# Nanobody design against a Ruminococcus DUF1492 domain-containing protein

The target was a DUF1492 domain-containing protein from Ruminococcus.

Target sequence: MQQNSQSGQYYADYLSCISDPHIYAVMKCIYVQKLTQEQTAEQLCISPSTVYRVHKVGCRTINEIIQGGVQNGK

Starting nanobody (both chains numbered sequentially): QVQLVESGGGLVQAGGSLRLSCAASGSTSSISFMGWYRQAPGKQRDFLAVINRAGRTFYADSVKGRFTISRDNAKNTAYLQMNSLKVEDTAVYYCAASFLDTGEKTYWGQGTQVTVSS

Predicted complex (target, then binder):
């Protein structure tokens, strides 16, 4: 019986906030289907380097959402 | 920039079928993925299916085997064939497109209503 790690459950919980279908597909493969990056590349028919890049963007996107809304950036 | 227009929605009885279309216009040459999402009242937007330029597809488990995404690259159009429709499939269905460059804006259509009656 598999258990989600805290970090895996965390990203899975926020997938609905991703509105880019490329990023969504990659992040769902990794965090919901628990595929490796190589397995994700094969399933989506894209290069492993594309998966790596898109995964980084997806994590950054979710982290920004978690840290909250509009910042009065200085 | 890209504009997406969905069509083909409507009222259908449970067990029936509908085919949705999503026509892309504008600067379409860099579209990488086209996808379908849906949103029922009071719920989050759900992923349904995606197709890339090579024709590779990925489906949400809830629709696998019932829905089929396809793409006509010459017309820059994606289709969603929905079979064996259930009342719980009632929602607004949205087309989305993303580019090869993940820094690009995701483009969305205005949505098309699908209502499944028992």
């Amino acid at each position: 019986m598999q258990q989600n790690s805290q970090s895996g459950q965390y990203y899975a919980d926020y997938l609905s906030c991703i509105s880019d279908p490329h990023i969504y597909a990659v992040m769902k493969c990794i965090y919901v289907q628990k595929l490796t990056q190589e397995q994700t590349a094969e399933q989506l028919c894209i290069s492993p380097s594309t998966v790596y890049r898109v995964h980084k963007v997806g994590c950054r996107t979710i982290n920004e959402i978690i840290q909250g809304g509009v910042q009065n950036g200085k | 920039q890209v504009q997406l227009v969905e069509s083909g929605g409507g009222l259908v009885q449970a067990g029936g079928s509908l085919r949705l279309s999503c026509a892309a216009s504008g600067s379409t040459s860099s579209i990488s993925f086209m996808g379908w999402y849906r949103q029922a009242p009071g719920k989050q937007r759900d992923f349904l299916a995606v197709i890339n330029r090579a024709g590779r597809t990925f489906y949400a488990d809830s629709v696998k085997g019932r829905f089929t995404i396809s793409r006509d690259n010459a017309k820059n159009t994606a289709y969603l064939q929905m079979n064996s429709l259930k009342v719980e499939d009632t929602a607004v269905y949205y087309c989305a497109a993303s580019f090869l460059d993940t820094g690009e804006k995701t483009y969305w259509g205005q949505g098309t209503q699908v209502t499944v009656s028992s």

All structures here were modeled, and every effect on binding is a prediction that has not been tested by experiment.

1. F58->I, in the binder's CDR2, was expected to enhance affinity greatly. The starting design had no reliable placement on the target, whereas the mutant settled with I58 against the target's A25, K28 and L44. Alanine, leucine and the aliphatic stem of lysine offer a nonpolar surface, which a compact branched side chain probably fitted better than a bulky ring. This mutant became the incumbent, the best design so far.

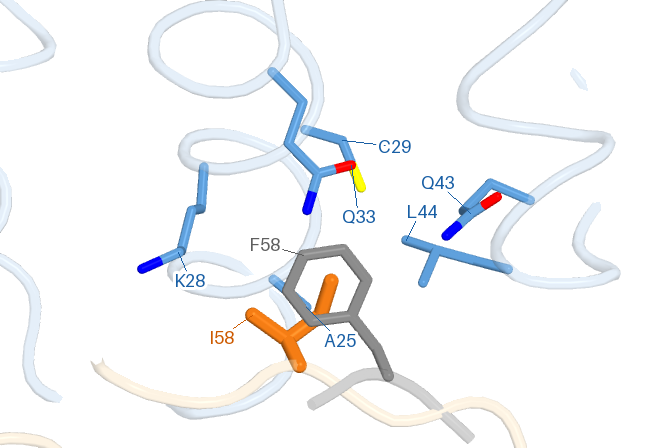
F58->I beside target A25, K28 and L44, with the old side chain in gray, the new one in orange and target residues in blue. Each close-up shows one of several predicted models, with close polar atoms joined by dashes; the text counts only contacts that most of the models share.

2. For V50->T, also in CDR2, the predicted effect was strongly negative. V50 had rested against the target's P21, and with threonine the complex could no longer be modeled with confidence. The substitution exchanges a methyl group for a hydroxyl with little change in shape, and that one contact did not readily explain so large a loss. The incumbent was retained.

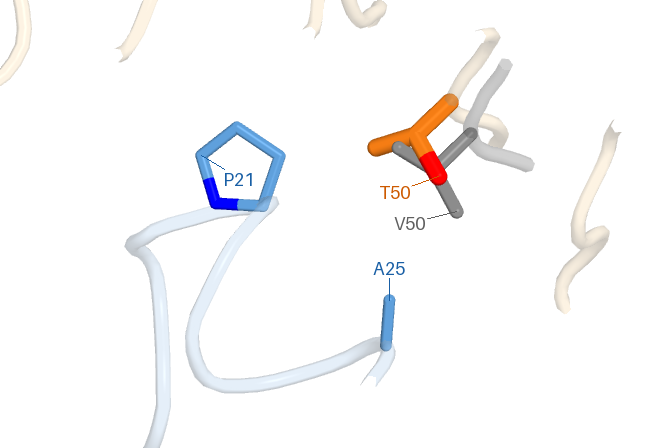
V50->T with target P21 and A25.

3. Y59->F, in CDR2, left predicted affinity essentially unchanged. Y59 had only grazed the target's K28, while F59 formed a backbone hydrogen bond to it. Either residue can make a bond through its main chain, and the tyrosine hydroxyl appeared to contribute little. The substitution was not kept.

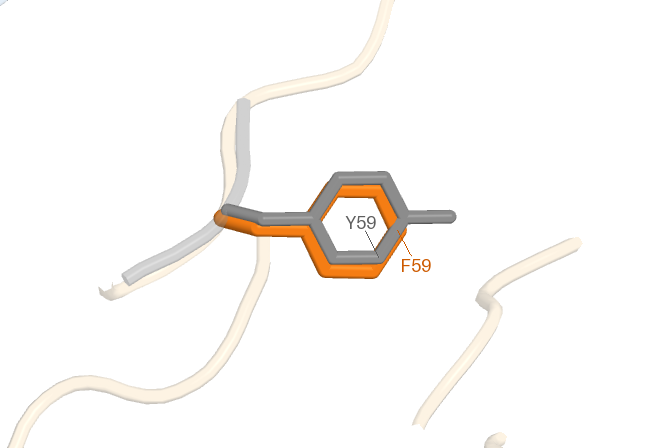
Close-up of Y59->F, with no target residue near enough to be drawn.

4. The CDR1 substitution F33->L was expected to reduce affinity sharply. In the incumbent, the ring of F33 lay against the target's P21, H22 and A25; the mutant had no dependable binding arrangement. Leucine is hydrophobic but lacks the broad, flat face that suits proline and histidine rings, so nonpolar character alone was apparently insufficient. F33 stayed.

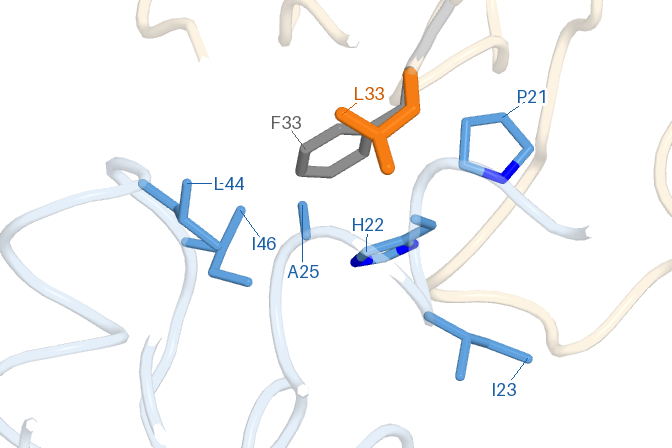
F33->L overlaid on the earlier design's pose, near target P21, H22, A25 and L44.

5. F33->V, at the same CDR1 site, also had a large negative predicted effect and was discarded. Again the model could not place the nanobody reliably. Valine is shorter than leucine and presumably even less able to span the target's P21, H22 and A25, in keeping with a need for the ring's size or shape.

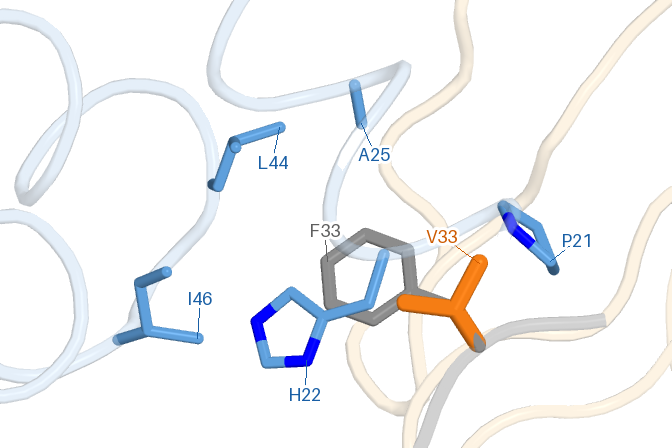
V in place of F at position 33 (F33->V), overlaid on the earlier design's pose near target P21, H22 and A25.

6. With L100->R in CDR3, the predicted effect was positive. Leucine and arginine alike made only glancing contact with the target's H22, but the neighboring binder residue D101 gained packing against the target's T50. Arginine may have shifted the loop, or may simply have suited a largely exposed position better; its own contacts did not explain the gain. The incumbent now carried F58->I + L100->R.

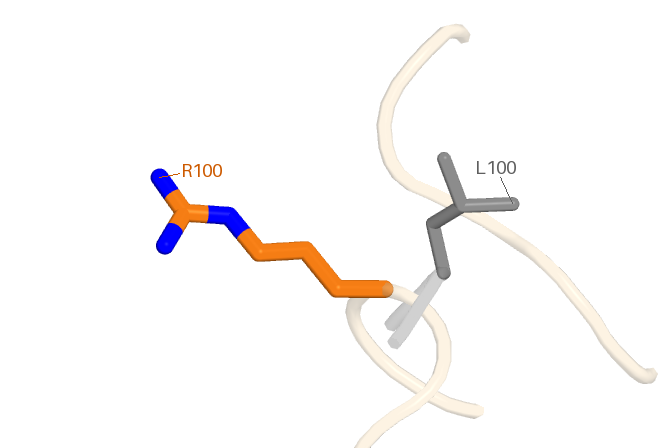
Close-up of L100->R, with no target residue within drawing range.

7. D101->N, one step along CDR3, was expected to reduce affinity. D101 had formed a salt bridge with the target's R53 and leaned on the target's T50, while N101 held no persistent contact. Asparagine has nearly the shape of aspartate without the charge, which suggested that the attraction to arginine anchored this part of the loop. New packing between binder S98 and target P21 did not compensate, and D101 was kept.

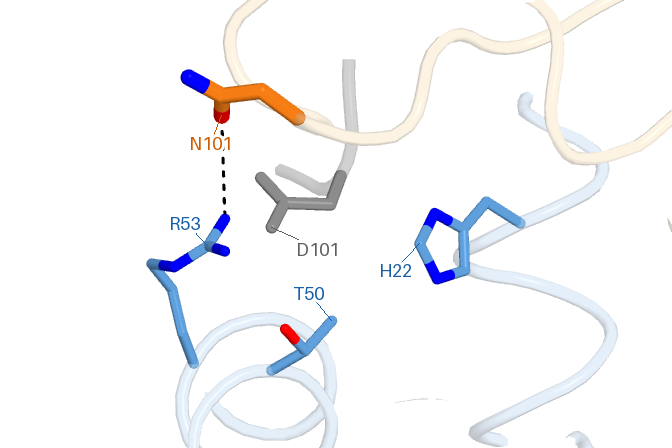
D101->N with target H22, T50 and R53.

8. The predicted effect of I58->D, in CDR2, was strongly negative. Aspartate still touched the target's K28 and formed a salt bridge with it, but gave up isoleucine's contacts with A25 and L44. Elsewhere, binder R56 lost its packing against target C45, while binder S98 gained some against H22. The ion pair was probably poor compensation for putting a charge on a nonpolar patch. I58 remained.

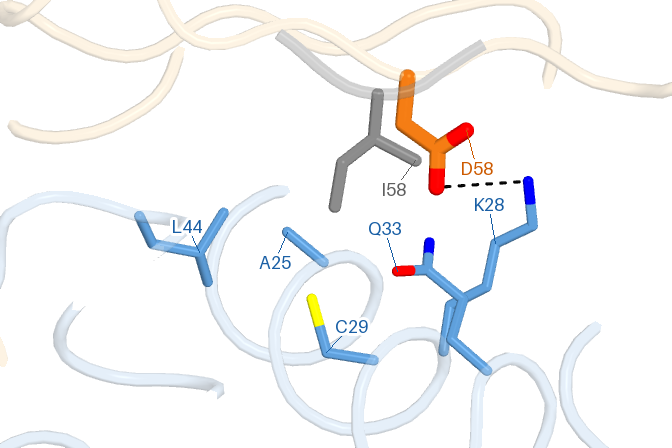
I58->D with target A25, K28 and L44.

9. N52->S, in CDR2, made no appreciable difference to predicted affinity. N52 had been hydrogen-bonded to the backbone of the target's L44, a residue that the shorter serine only brushed. Meanwhile, binder F33 gained contact with target I46, and binder V50 with target A25. The added packing may have offset the lost bond. The incumbent stood.

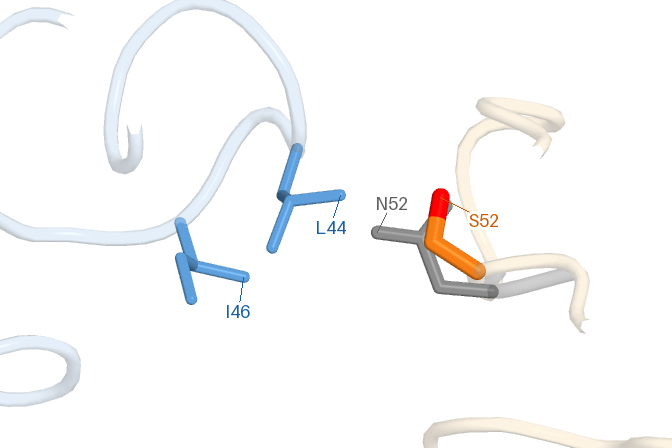
N52->S with target L44 and I46.

10. A96->Y, at the base of CDR3, was expected to reduce affinity severely. The methyl group of A96 had sat against the target's P21, and with tyrosine no trustworthy complex emerged. A large ring probably could not fit where the two proteins approached so closely. The mutant was dropped.

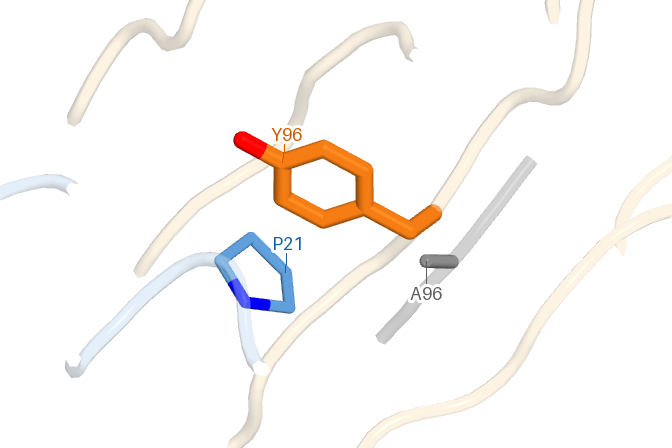
A96->Y beside target P21.

11. When the CDR1 substitution F33->V was made on the incumbent containing R100, the predicted effect was again strongly negative. Here F33 had covered the target's L44 as well as P21, H22 and A25, and valine left the binding arrangement uncertain. The change in CDR3 had apparently not relieved the dependence on this ring, which was retained.

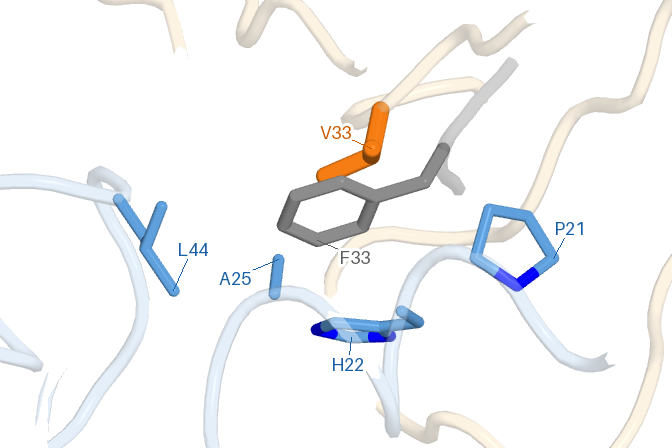
F33->V with target P21, H22, A25 and L44.

12. V50->T, in CDR2, was expected to enhance affinity when made on the current incumbent. Where valine had pressed against the target's P21, threonine only skimmed P21 and A25, and the binder's framework residue D61 gained a salt bridge with target K28. A small shift in the binder's seating may have allowed that pairing. The same substitution had fared very poorly in mutant 2, which lacked only L100->R, so its effect seemed to depend on background, for reasons the contacts did not reveal. The incumbent became F58->I + L100->R + V50->T.

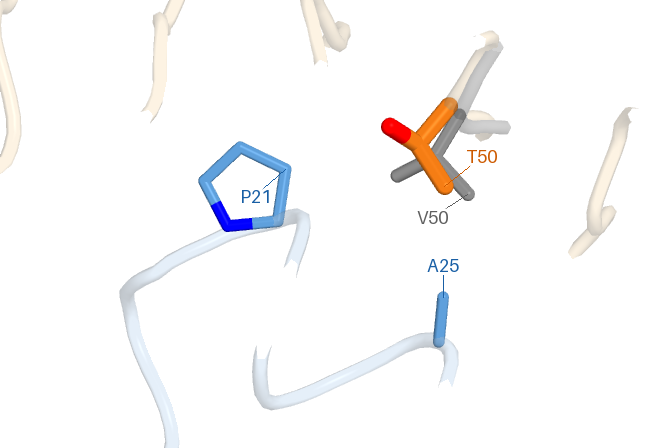
V50->T beside target P21 and A25.

13. For A96->L in CDR3, the predicted effect was large and negative. Replacing the alanine that met the target's P21 again left the nanobody without a credible placement. Since an aliphatic side chain fared as poorly as an aromatic one, lack of room was the likeliest cause. A96 stayed.

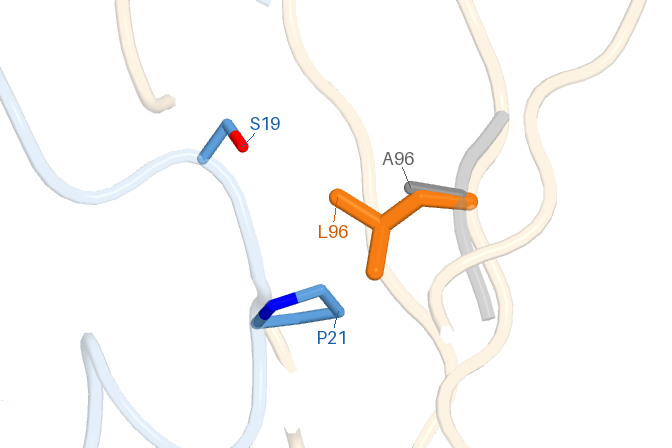
A96->L overlaid on the earlier design's pose, near target S19 and P21.

14. S98->Q, in CDR3, was expected to reduce affinity by a wide margin. S98 had made hydrogen bonds to the target's D20 and to the backbone of H22, where a target loop enters a helix. The mutant could not be positioned with confidence. Glutamine can also form hydrogen bonds, but its polar group probably reached too far for these close partners. It was not adopted.

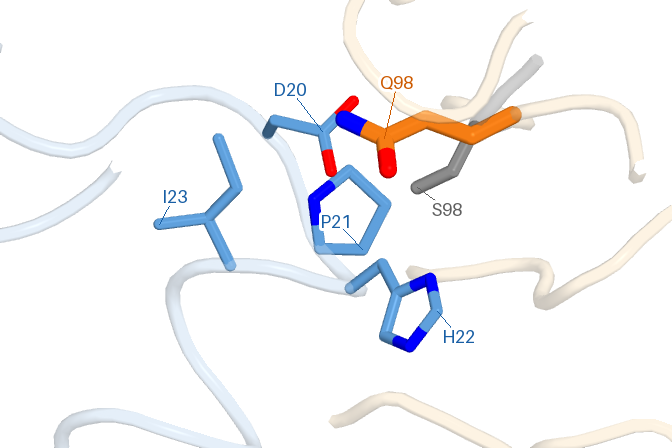
S98->Q overlaid on the earlier design's pose, near target D20, P21, H22 and I23.

15. The predicted effect of S32->T, in CDR1, was neutral. Threonine preserved serine's hydrogen bond to the target's H22 and added packing against it, as did binder S98. The site seemed to have room for an extra methyl group, but the added contact brought no evident benefit, and the incumbent kept S32.

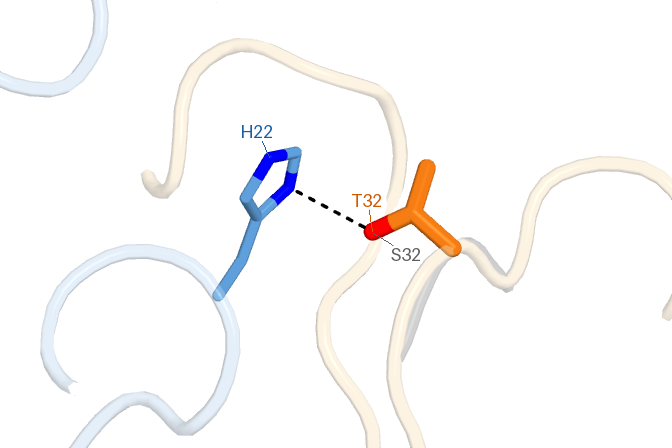
S32->T beside target H22.

16. S98->R, in CDR3, had a strongly negative predicted effect. In place of serine's hydrogen bonds to target D20 and the H22 backbone, the model offered no reliable interface. Arginine might in principle pair with D20, but like glutamine it was probably too long for the site. S98 was retained.

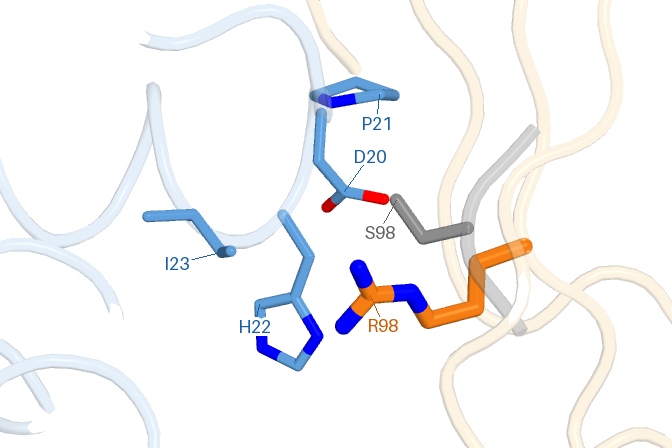
S98->R overlaid on the earlier design's pose, near target D20, P21, H22 and I23.

17. I58->D, repeated in CDR2 now that binder T50 was present, was expected to reduce affinity greatly. As before, aspartate touched the target's K28 and formed a salt bridge with it while abandoning A25 and L44. This time binder D61 also lost its salt bridge to K28, suggesting that the two aspartates competed for one lysine. The incumbent kept I58.

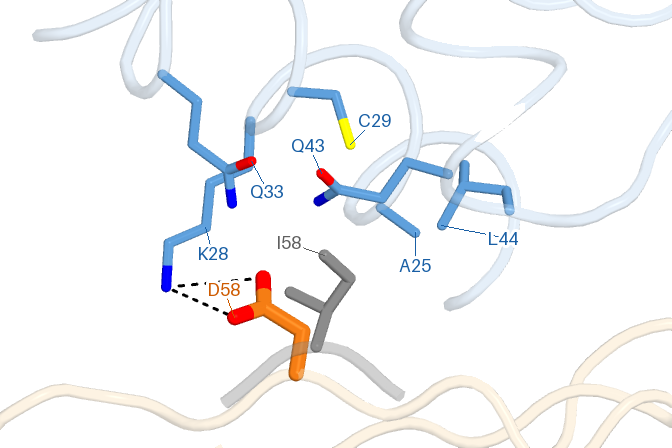
I58->D beside target A25, K28 and L44.

18. F99->V, in CDR3, was expected to leave affinity about the same. Neither side chain made lasting contact with the target, which plausibly explained why this phenylalanine could be shortened when F33 could not. The substitution was not carried forward.

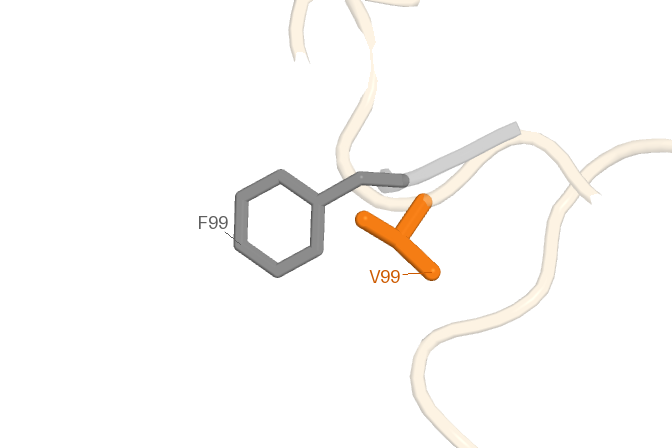
Close-up of F99->V, with no target residue close enough to appear.

The best design overall was mutant 12, carrying V50->T + F58->I + L100->R. Its interface was modeled with confidence, and its predicted affinity was far better than that of the starting nanobody.

Final sequence: QVQLVESGGGLVQAGGSLRLSCAASGSTSSISFMGWYRQAPGKQRDFLATINRAGRTIYADSVKGRFTISRDNAKNTAYLQMNSLKVEDTAVYYCAASFRDTGEKTYWGQGTQVTVSS

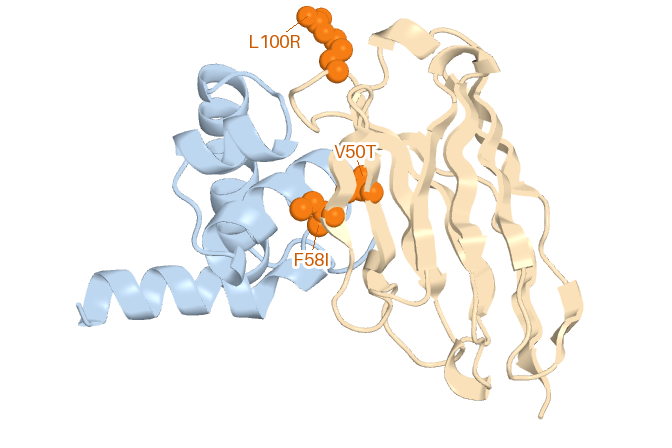
The whole final complex, with the target in pale blue, the binder in pale orange and the side chains that differ from the start as orange spheres.

The predictions favored a binder that covered the target's nonpolar surface with closely fitting side chains. Binder position 33 needed its aromatic ring over target P21, H22 and A25, and position 58 favored a compact hydrophobe, isoleucine, against A25, K28 and L44. Small residues suited the tight sites: alanine at 96 against target P21, and serine at 98 bonding to D20 and the H22 backbone. Acidic residues were well placed at binder 101, opposite target R53, and at 61, opposite K28, although only the former was substituted directly. Arginine was favored over leucine at 100, and threonine over valine at 50 only with R100 present.

Other binder residues supported the final model but were never varied. In CDR2, R56 hydrogen-bonded to the backbone of target E42 and Q43 and, with A54, lay against C45. In CDR3, T106 bonded to target D20, while framework residues Y37, F47 and W108 together covered S19, P21 and Y24. Binder positions 32, 52, 59 and 99 each tolerated the one substitution tried, without gain.

The predictions argued against shrinking the binder's F33, enlarging A96 or S98, neutralizing D101, or trading the nonpolar contacts at position 58 for a salt bridge.